Antibody Fv variants against a DUF4406 domain-containing protein

The starting design is an antibody Fv that sits against a largely helical face of its target, a DUF4406 domain-containing protein. All structures and outcomes here come from computation, and none reflects a measured affinity.

Target sequence: MIKLDPTKMYYLSHPCTSMGTMAENKNHEQECADDILGSQEGVSYRSRPWKNKIKLVRPLTLIPECMPGYEAMKRCMLILASCDAIVMCGDWKQSEGCKMELQAAKANGLEVLYYEQVVKD

Starting design: VH: EVQLVQSGAEVKKPGASVKVSCKASGYTIADYATHWVRQAPGQGLEWIGYIVAGFSFTTYRRKFQGRVTMTADTSTSTVYMELSSLRSEDTAVYYCARGHPGYWISGFDYWGQGTLVTVSS VL: DVQVTQSPSSLSASVGDRVTITCRSSQSLTEKDGDNQLSWYLHKPGKAPQLLIYERSNRASGVPDRFSGSGSGTDFTLTISSLQPEDFATYYCQQSYRGPLTFGQGTKVEIK

In silico complex, binder last:
């Protein structure tokens, strides 16, 4: 398991509308975040997220659902560019949005991590 | 049938700006990254940065940060690169290039013909 | 930043010769899924660069079979099995593993 650095910002890339409904994807993304935080620091503080030391940037929780898809992706790319690393989660290989985020992360020199590298068996 | 046609040569004085155009045909620029690469006299190839026209998302090499601006007009299928505060060492041939299908940042498969920018006092 | 260095800087060869150019990176260019993020270009004066090889070993469209790419990790090779008159040019490797994207310094292939 790769240990995450509390001084860095980690962009959590997870399918939004491809591979199921938005609600299903948001629930699964929340589970991925919980698994990462649970593995890294023993607990995920859903109601008190400021108590977690690992800084997960979670675009599925930050971008308004009413925002047009083009504007949502543009906003996500700007947020991604401010992060130190990307963590690929869910069925990201089947998501065009996740693949775009991965390409942008590589181009910006971000550290590239995968869910299975940062969670416990 | 894929073709990139650049604007003509420019002669500029130090401190001026230059804006080079790159008109694409045979594909939809919104779906691809467009890169800019230059070659100074007697030197090798130097990557400047890229734009993904569909999102107006840009990444610039750090040495050009603050002096370069890339824009796109999808209605005219044209990408632009503007370089400001020109210096004599900016004298070079400037190329636009398309990222290979499926890879934004790899394998530049089509290139413009090049635009010579000469900066002289 | 990921640096790439070519060897040799120049070489002289005759038509029909086998030519090998190496590219060495400052860190591994291999993705977790096995892909190697290195490309090769040919460049002649007064012309745009031409893509020869992408992702280590894939020939770009219209590139002859005499061009091949190999290697992995930090060490990569472009091979021209039988040099032709049109192959006298400068060759560049380019890493696309992590930005900023960087080119090797070039290898000039000259007629002997």
């Amino acid at each position: 398991m790769i240990k995450l650095d509390p001084t860095k910002m980690y962009y959590l890339s997870h399918p939004c509308t491809s591979m199921g409904t938005m609600a299903e994807n948001k629930n699964h993304e929340q589970e991925c975040a919980d698994d990462i935080l649970g593995s890294q620091e023993g607990v995920s503080y859903r109601s008190r997220p400021w108590k977690n030391k690992i800084k997960l940037v979670r675009p599925l929780t930050l971008i308004p659902e009413c925002m047009p898809g083009y504007e949502a992706m543009k906003r996500c790319m700007l947020i991604l560019a401010s992060c130190d690393a990307i963590v690929m989660c869910g069925d990201w290989k089947q998501s065009e949005g996740c693949k775009m985020e991965l390409q942008a992360a590589k181009a910006n020199g971000l550290e590239v991590l995968y869910y299975e590298q940062v969670v416990k068996d | 049938e894929v073709q990139l046609v650049q604007s003509g040569a420019e002669v500029k004085k130090p401190g001026a700006s230059v804006k080079v155009s790159c008109k694409a045909s045979g594909y939809t620029i919104a779906d691809y990254a467009t890169h800019w690469v230059r070659q100074a006299p007697g030197q090798g190839l130097e990557w400047i940065g890229y734009i993904v026209a569909g999102f107006s998302f840009t990444t610039y090499r750090r040495k050009f940060q603050g002096r370069v601006t890339m824009t796109a007009d999808t209605s005219t299928s044209t990408v632009y690169m503007e370089l400001s505060s020109l210096r004599s060492e900016d004298t070079a041939v400037y190329y636009c290039a398309r990222g290979h299908p499926g890879y934004w940042i790899s394998g530049f498969d089509y290139w413009g013909q090049g635009t010579l920018v000469t900066v002289s006092s | 930043d990921v640096q790439v260095t070519q060897s040799p800087s120049s070489l002289s060869a005759s038509v029909g010769d086998r030519v090998t150019i190496t590219c060495r990176s400052s860190q591994s260019l291999t993705e977790k899924d096995g892909d190697n993020q290195l490309s090769w270009y040919l460049h002649k004066p007064g012309k745009a660069p031409q893509l020869l090889i992408y992702e280590r070993s894939n020939r770009a469209s219209g590139v002859p079979d005499r061009f091949s790419g190999s290697g992995s990790g930090t060490d990569f090779t472009l091979t021209i099995s039988s040099l032709q008159p049109e192959d006298f040019a400068t060759y560049y490797c380019q890493q696309s593993y992590r930005g900023p994207l960087t080119f090797g310094q070039g290898t000039k292939v000259e007629i002997k």

Binder residues carry H: for the heavy chain or L: for the light chain, and are numbered sequentially along each chain rather than by an antibody scheme.

The heavy chain supplies most of the hydrophobic packing. In CDR-H2, H:Phe55 lies against target Tyr70, Met73 and Met100, H:Phe57 against target Met77 and Ala104, and H:Tyr50 against target Ala107, while H:Thr59 hydrogen-bonds to target Asn108. From CDR-H3, H:Trp104 covers target Met77, Met100, Gln103 and Ala104, and H:Ile105 meets target Lys106 and Ala107.

The light chain's share is more polar. L:Glu31 and L:Lys32 form salt bridges with target Lys106 and Glu116, respectively. L:Arg98 rests on target Lys106 and Val112, and L:Gly99 makes a main-chain hydrogen bond with that same lysine. This design is the first parent sequence, and a variant replaces the parent only by ranking above it.

Trial 1. Serine in place of L:Arg98 is expected to hurt binding. The long arginine side chain in CDR-L3 lies along target Lys106 and Val112, and serine is probably too short to cover either. The variant cannot be placed reliably on the target, so this explanation rests on the parent's contacts.

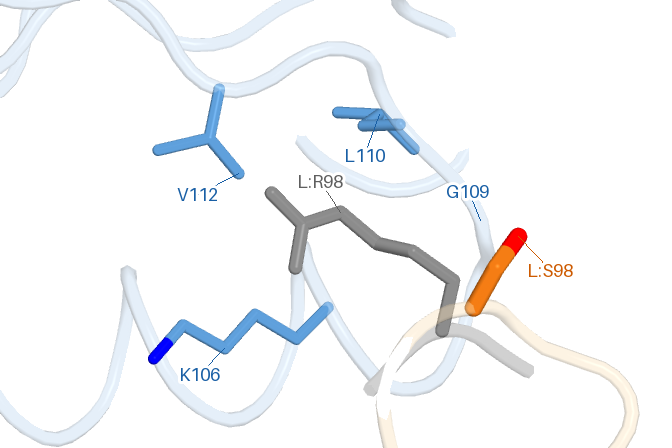
Serine (orange) in place of L:Arg98 (gray), overlaid on the parent's pose, with target Lys106, Gly109, Leu110 and Val112 in blue. Here and below, any dashes link polar atoms that lie close in one sampled model; the text goes by what most predictions agree on, which may be fewer bonds.

Trial 2. With serine in place of L:Gly99, predicted affinity falls. The glycine's backbone hydrogen-bonds to the backbone of target Lys106, whereas the serine variant has no dependable binding geometry. Where two main chains approach this closely, even a small side chain may crowd the contact or change the loop's preferred conformation.

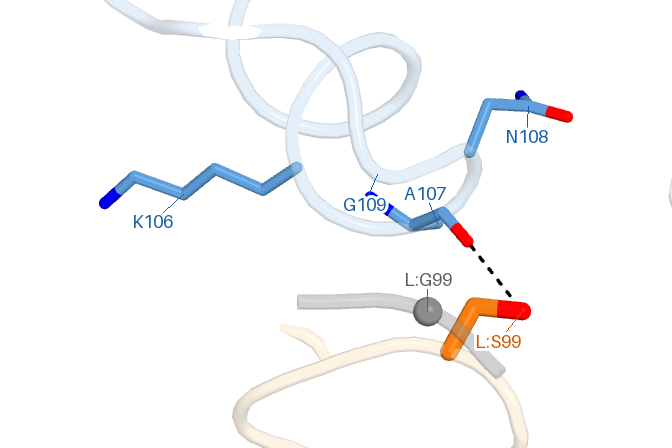
Serine in place of L:Gly99, beside target Lys106, Ala107, Asn108 and Gly109.

Trial 3. Proline in place of H:Phe57 comes out behind in the prediction. The phenyl ring sits against target Met77 and Ala104, and how the variant docks without it is uncertain. Proline removes a flat packing surface and also constrains the CDR-H2 backbone, and either could account for the loss.

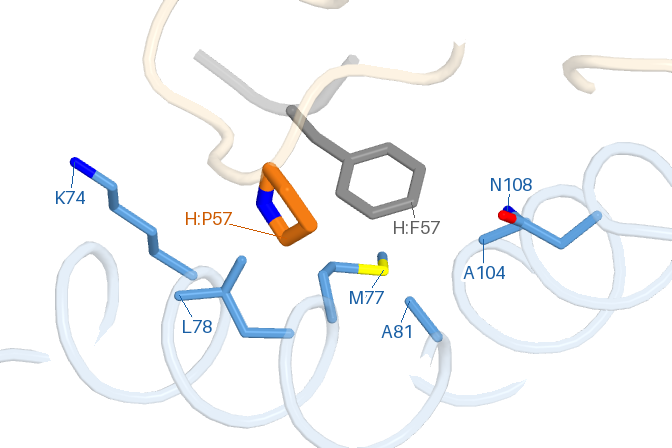
Proline in place of H:Phe57, superposed on the parent's pose, near target residues including Met77, Ala104 and Asn108.

Trial 4. Arginine in place of H:Phe57 is predicted to destabilize the complex. No trustworthy arrangement emerges to show what becomes of the contacts with target Met77 and Ala104. Arginine has ample length, but a flexible, charged chain is plausibly a poor substitute for a ring on this nonpolar patch.

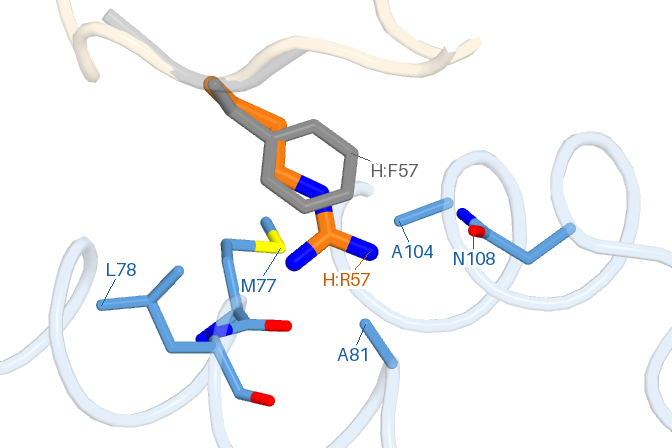
Arginine in place of H:Phe57, overlaid on the parent's pose, with target Met77, Leu78, Ala81, Ala104 and Asn108.

Trial 5. Arginine in place of L:Gly99 gives a predicted loss. The variant's position is too uncertain to tell whether the backbone hydrogen bond to target Lys106 survives. Since both a small and a large side chain fall behind here, the likely requirement is glycine's compactness or its conformational freedom.

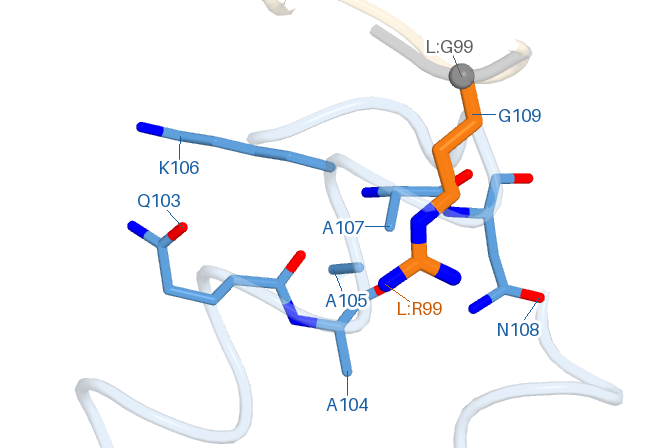
Arginine in place of L:Gly99, set onto the parent's pose, alongside target residues Gln103 through Gly109.

Trial 6. Phenylalanine in place of H:Trp104 lowers predicted affinity. The tryptophan spans target Met77, Met100, Gln103 and Ala104, and adds a backbone hydrogen bond to that glutamine. The variant yields no clear binding mode, which suggests that aromatic character alone is insufficient and that this patch suits the broader indole.

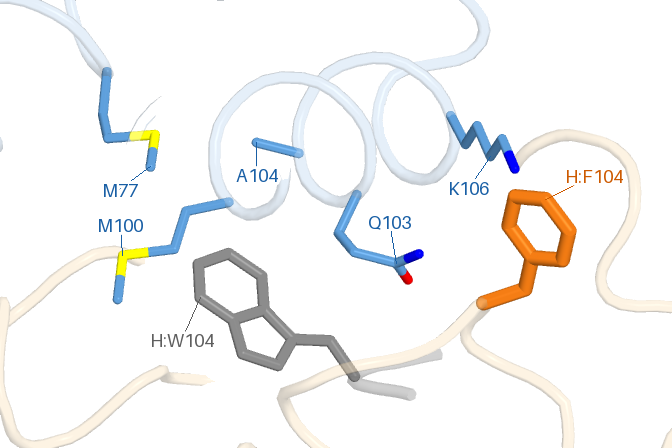
Phenylalanine in place of H:Trp104, superposed on the parent's pose, among target Met77, Met100, Gln103, Ala104 and Lys106.

Trial 7. Aspartate in place of L:Arg98 is expected to hurt. It shortens the side chain that lies on target Lys106 and Val112 and reverses its charge. One might imagine an acid pairing with that lysine, but no reliable structure supports the idea. In the parent the lysine already has L:Glu31 as a partner, so another carboxylate may offer little in return for lost packing.

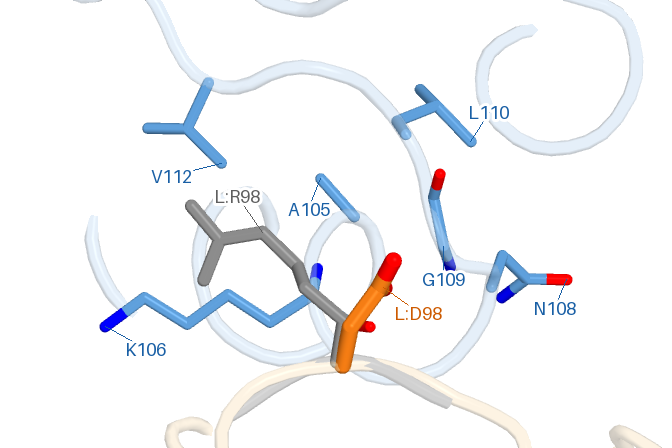
Aspartate in place of L:Arg98, overlaid on the parent's pose, near target residues including Lys106, Leu110 and Val112.

Trial 8. Tyrosine in place of L:Arg98 ends up behind the parent sequence in the prediction. Tyrosine is large enough, in principle, to reach target Lys106 and Val112, but its contacts remain unresolved. Bulk alone seems inadequate, perhaps because a rigid ring cannot follow the arginine's path.

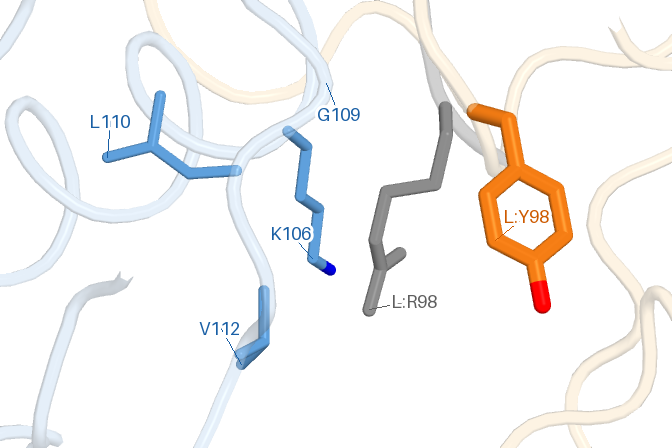
Tyrosine in place of L:Arg98, set onto the parent's pose, with target Lys106, Gly109, Leu110 and Val112.

Trial 9. Proline in place of H:His100 leaves predicted affinity about the same. Neither residue holds a lasting contact with the target, but packing shifts elsewhere in CDR-H3. H:Tyr103 gains a contact with target Met100, while H:Trp104 loses those with target Met77 and Met100. These changes may roughly cancel, and the mutation is not kept.

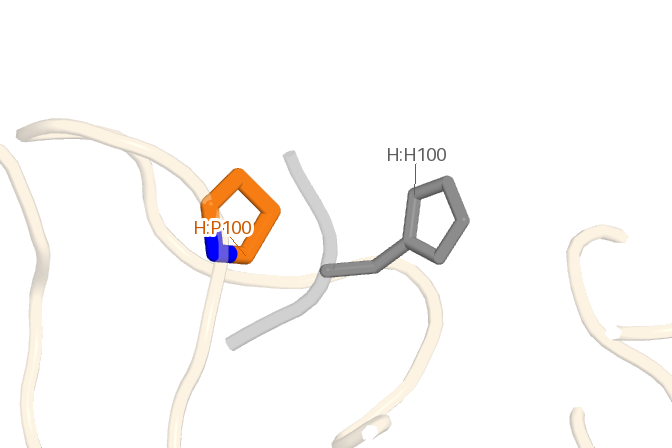
Proline in place of H:His100, with the parent laid onto the variant's pose and no target residue near enough to draw.

Trial 10. With tyrosine in place of L:Lys32, predicted affinity rises. This CDR-L1 lysine leans on target Tyr114 and pairs with target Glu116. Tyrosine gives up the salt bridge, keeps the contact with target Tyr114 and adds one with target Gln117. Surface salt bridges often contribute little net stability because water competes for both charges, so broader ring packing may be the better bargain. The variant becomes the parent sequence.

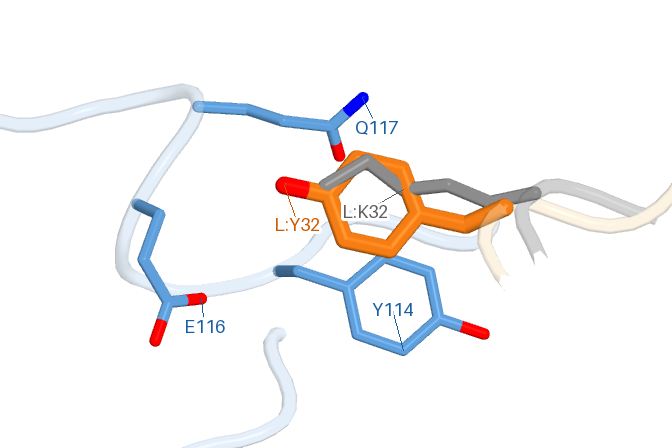
Tyrosine in place of L:Lys32, with target Tyr114, Glu116 and Gln117.

Trial 11. Glycine in place of H:Ser56 makes no appreciable difference to the prediction. Although the position lies between the two contacting phenylalanines of CDR-H2, neither serine nor glycine consistently touches the target, which fits a neutral result. The serine stays.

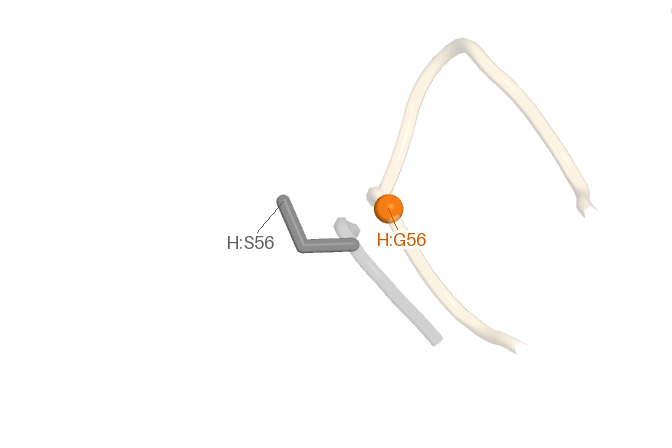
Glycine in place of H:Ser56, with no target residue close enough to appear.

Trial 12. Methionine in place of L:Arg98 brings a large predicted loss. Its long, flexible chain might seem able to mimic arginine's packing on target Lys106 and Val112, yet the variant finds no convincing placement. Together with serine, aspartate and tyrosine, this suggests that the guanidinium group matters, through its charge or its hydrogen bonding. The parent sequence keeps its arginine.

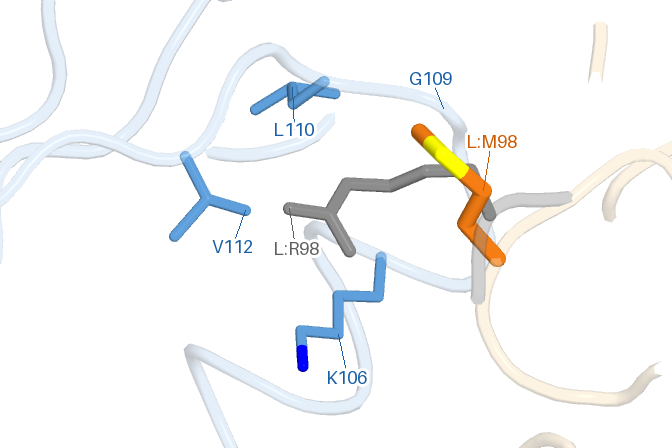
Methionine in place of L:Arg98, beside target Lys106, Gly109, Leu110 and Val112.

Trial 13. Lysine in place of H:Tyr103 is expected to help. Both the old and the new side chain only graze target Gln103, so the contacts do not explain the gain. The mutation joins L:Tyr32 in the parent sequence.

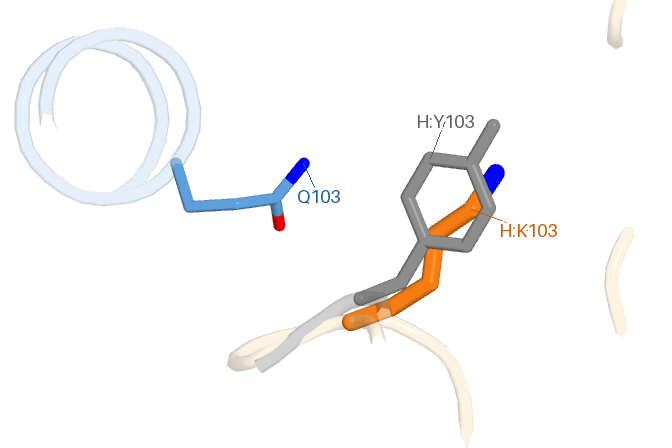
Lysine in place of H:Tyr103, next to target Gln103.

Trial 14. Histidine in place of H:Phe57 is predicted to stabilize the complex. Histidine keeps the contact with target Met77 and drops the one with target Ala104, while H:Phe55 now also reaches that methionine. Unlike proline or arginine, histidine preserves a flat aromatic ring, and its smaller size may let the nearby phenylalanine settle in. The mutation is carried forward.

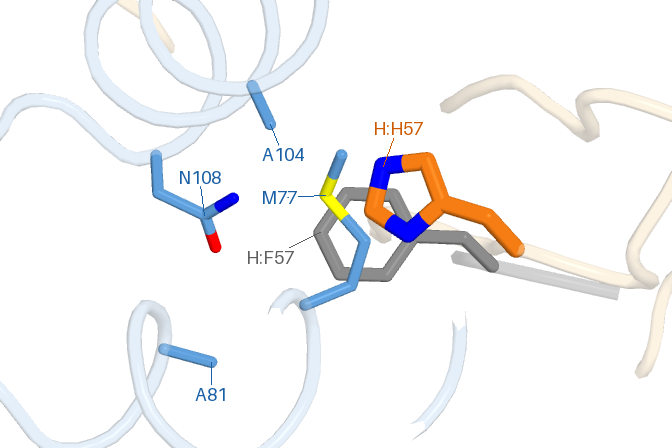
Histidine in place of H:Phe57, with target Met77, Ala81, Ala104 and Asn108.

The best design of the series combines L:Tyr32, H:Lys103 and H:His57, and comes out far ahead of the start in the prediction. Its interface is modelled with confidence. There, L:Arg98 also hydrogen-bonds to the backbone of target Leu110, a possible clue to why its replacements fare poorly.

Final design: VH: EVQLVQSGAEVKKPGASVKVSCKASGYTIADYATHWVRQAPGQGLEWIGYIVAGFSHTTYRRKFQGRVTMTADTSTSTVYMELSSLRSEDTAVYYCARGHPGKWISGFDYWGQGTLVTVSS VL: DVQVTQSPSSLSASVGDRVTITCRSSQSLTEYDGDNQLSWYLHKPGKAPQLLIYERSNRASGVPDRFSGSGSGTDFTLTISSLQPEDFATYYCQQSYRGPLTFGQGTKVEIK

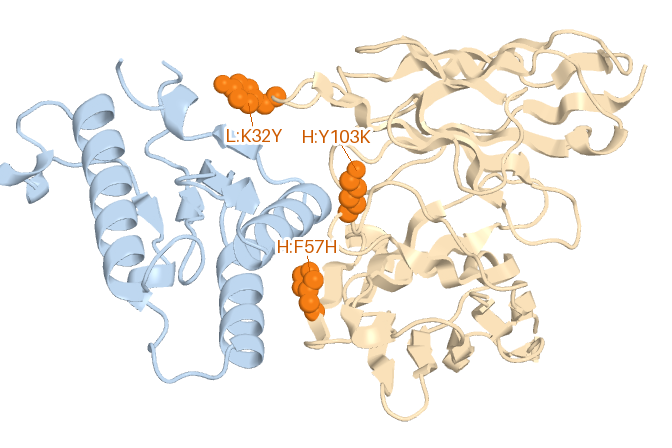
The whole final complex, with the target in pale blue, the binder in pale orange and the side chains that differ from the start as orange spheres.

Against this target, the predictions favor aromatic side chains over the methionine-rich helical surface. That means a broad indole at H:Trp104, a compact ring at H:His57, and H:Phe55 lying across target Met73, Met77 and Met100. H:Tyr50, H:Thr59 and H:Ile105 complete the packing around target Ala107, with the threonine hydrogen-bonding to target Asn108, although no trial varies these three or H:Phe55.

Around target Lys106, the favored arrangement keeps L:Arg98 for its reach and polar tip and L:Gly99 for the close backbone approach, alongside the untested salt bridge from L:Glu31. Near target Tyr114 and Gln117, the ring of L:Tyr32 is preferred to a salt-bridging lysine, while H:Lys103 is preferred to tyrosine for reasons that remain unclear. The predictions argue against replacing L:Arg98, adding a side chain at L:Gly99, shrinking H:Trp104, or exchanging the ring at H:His57 for proline or arginine.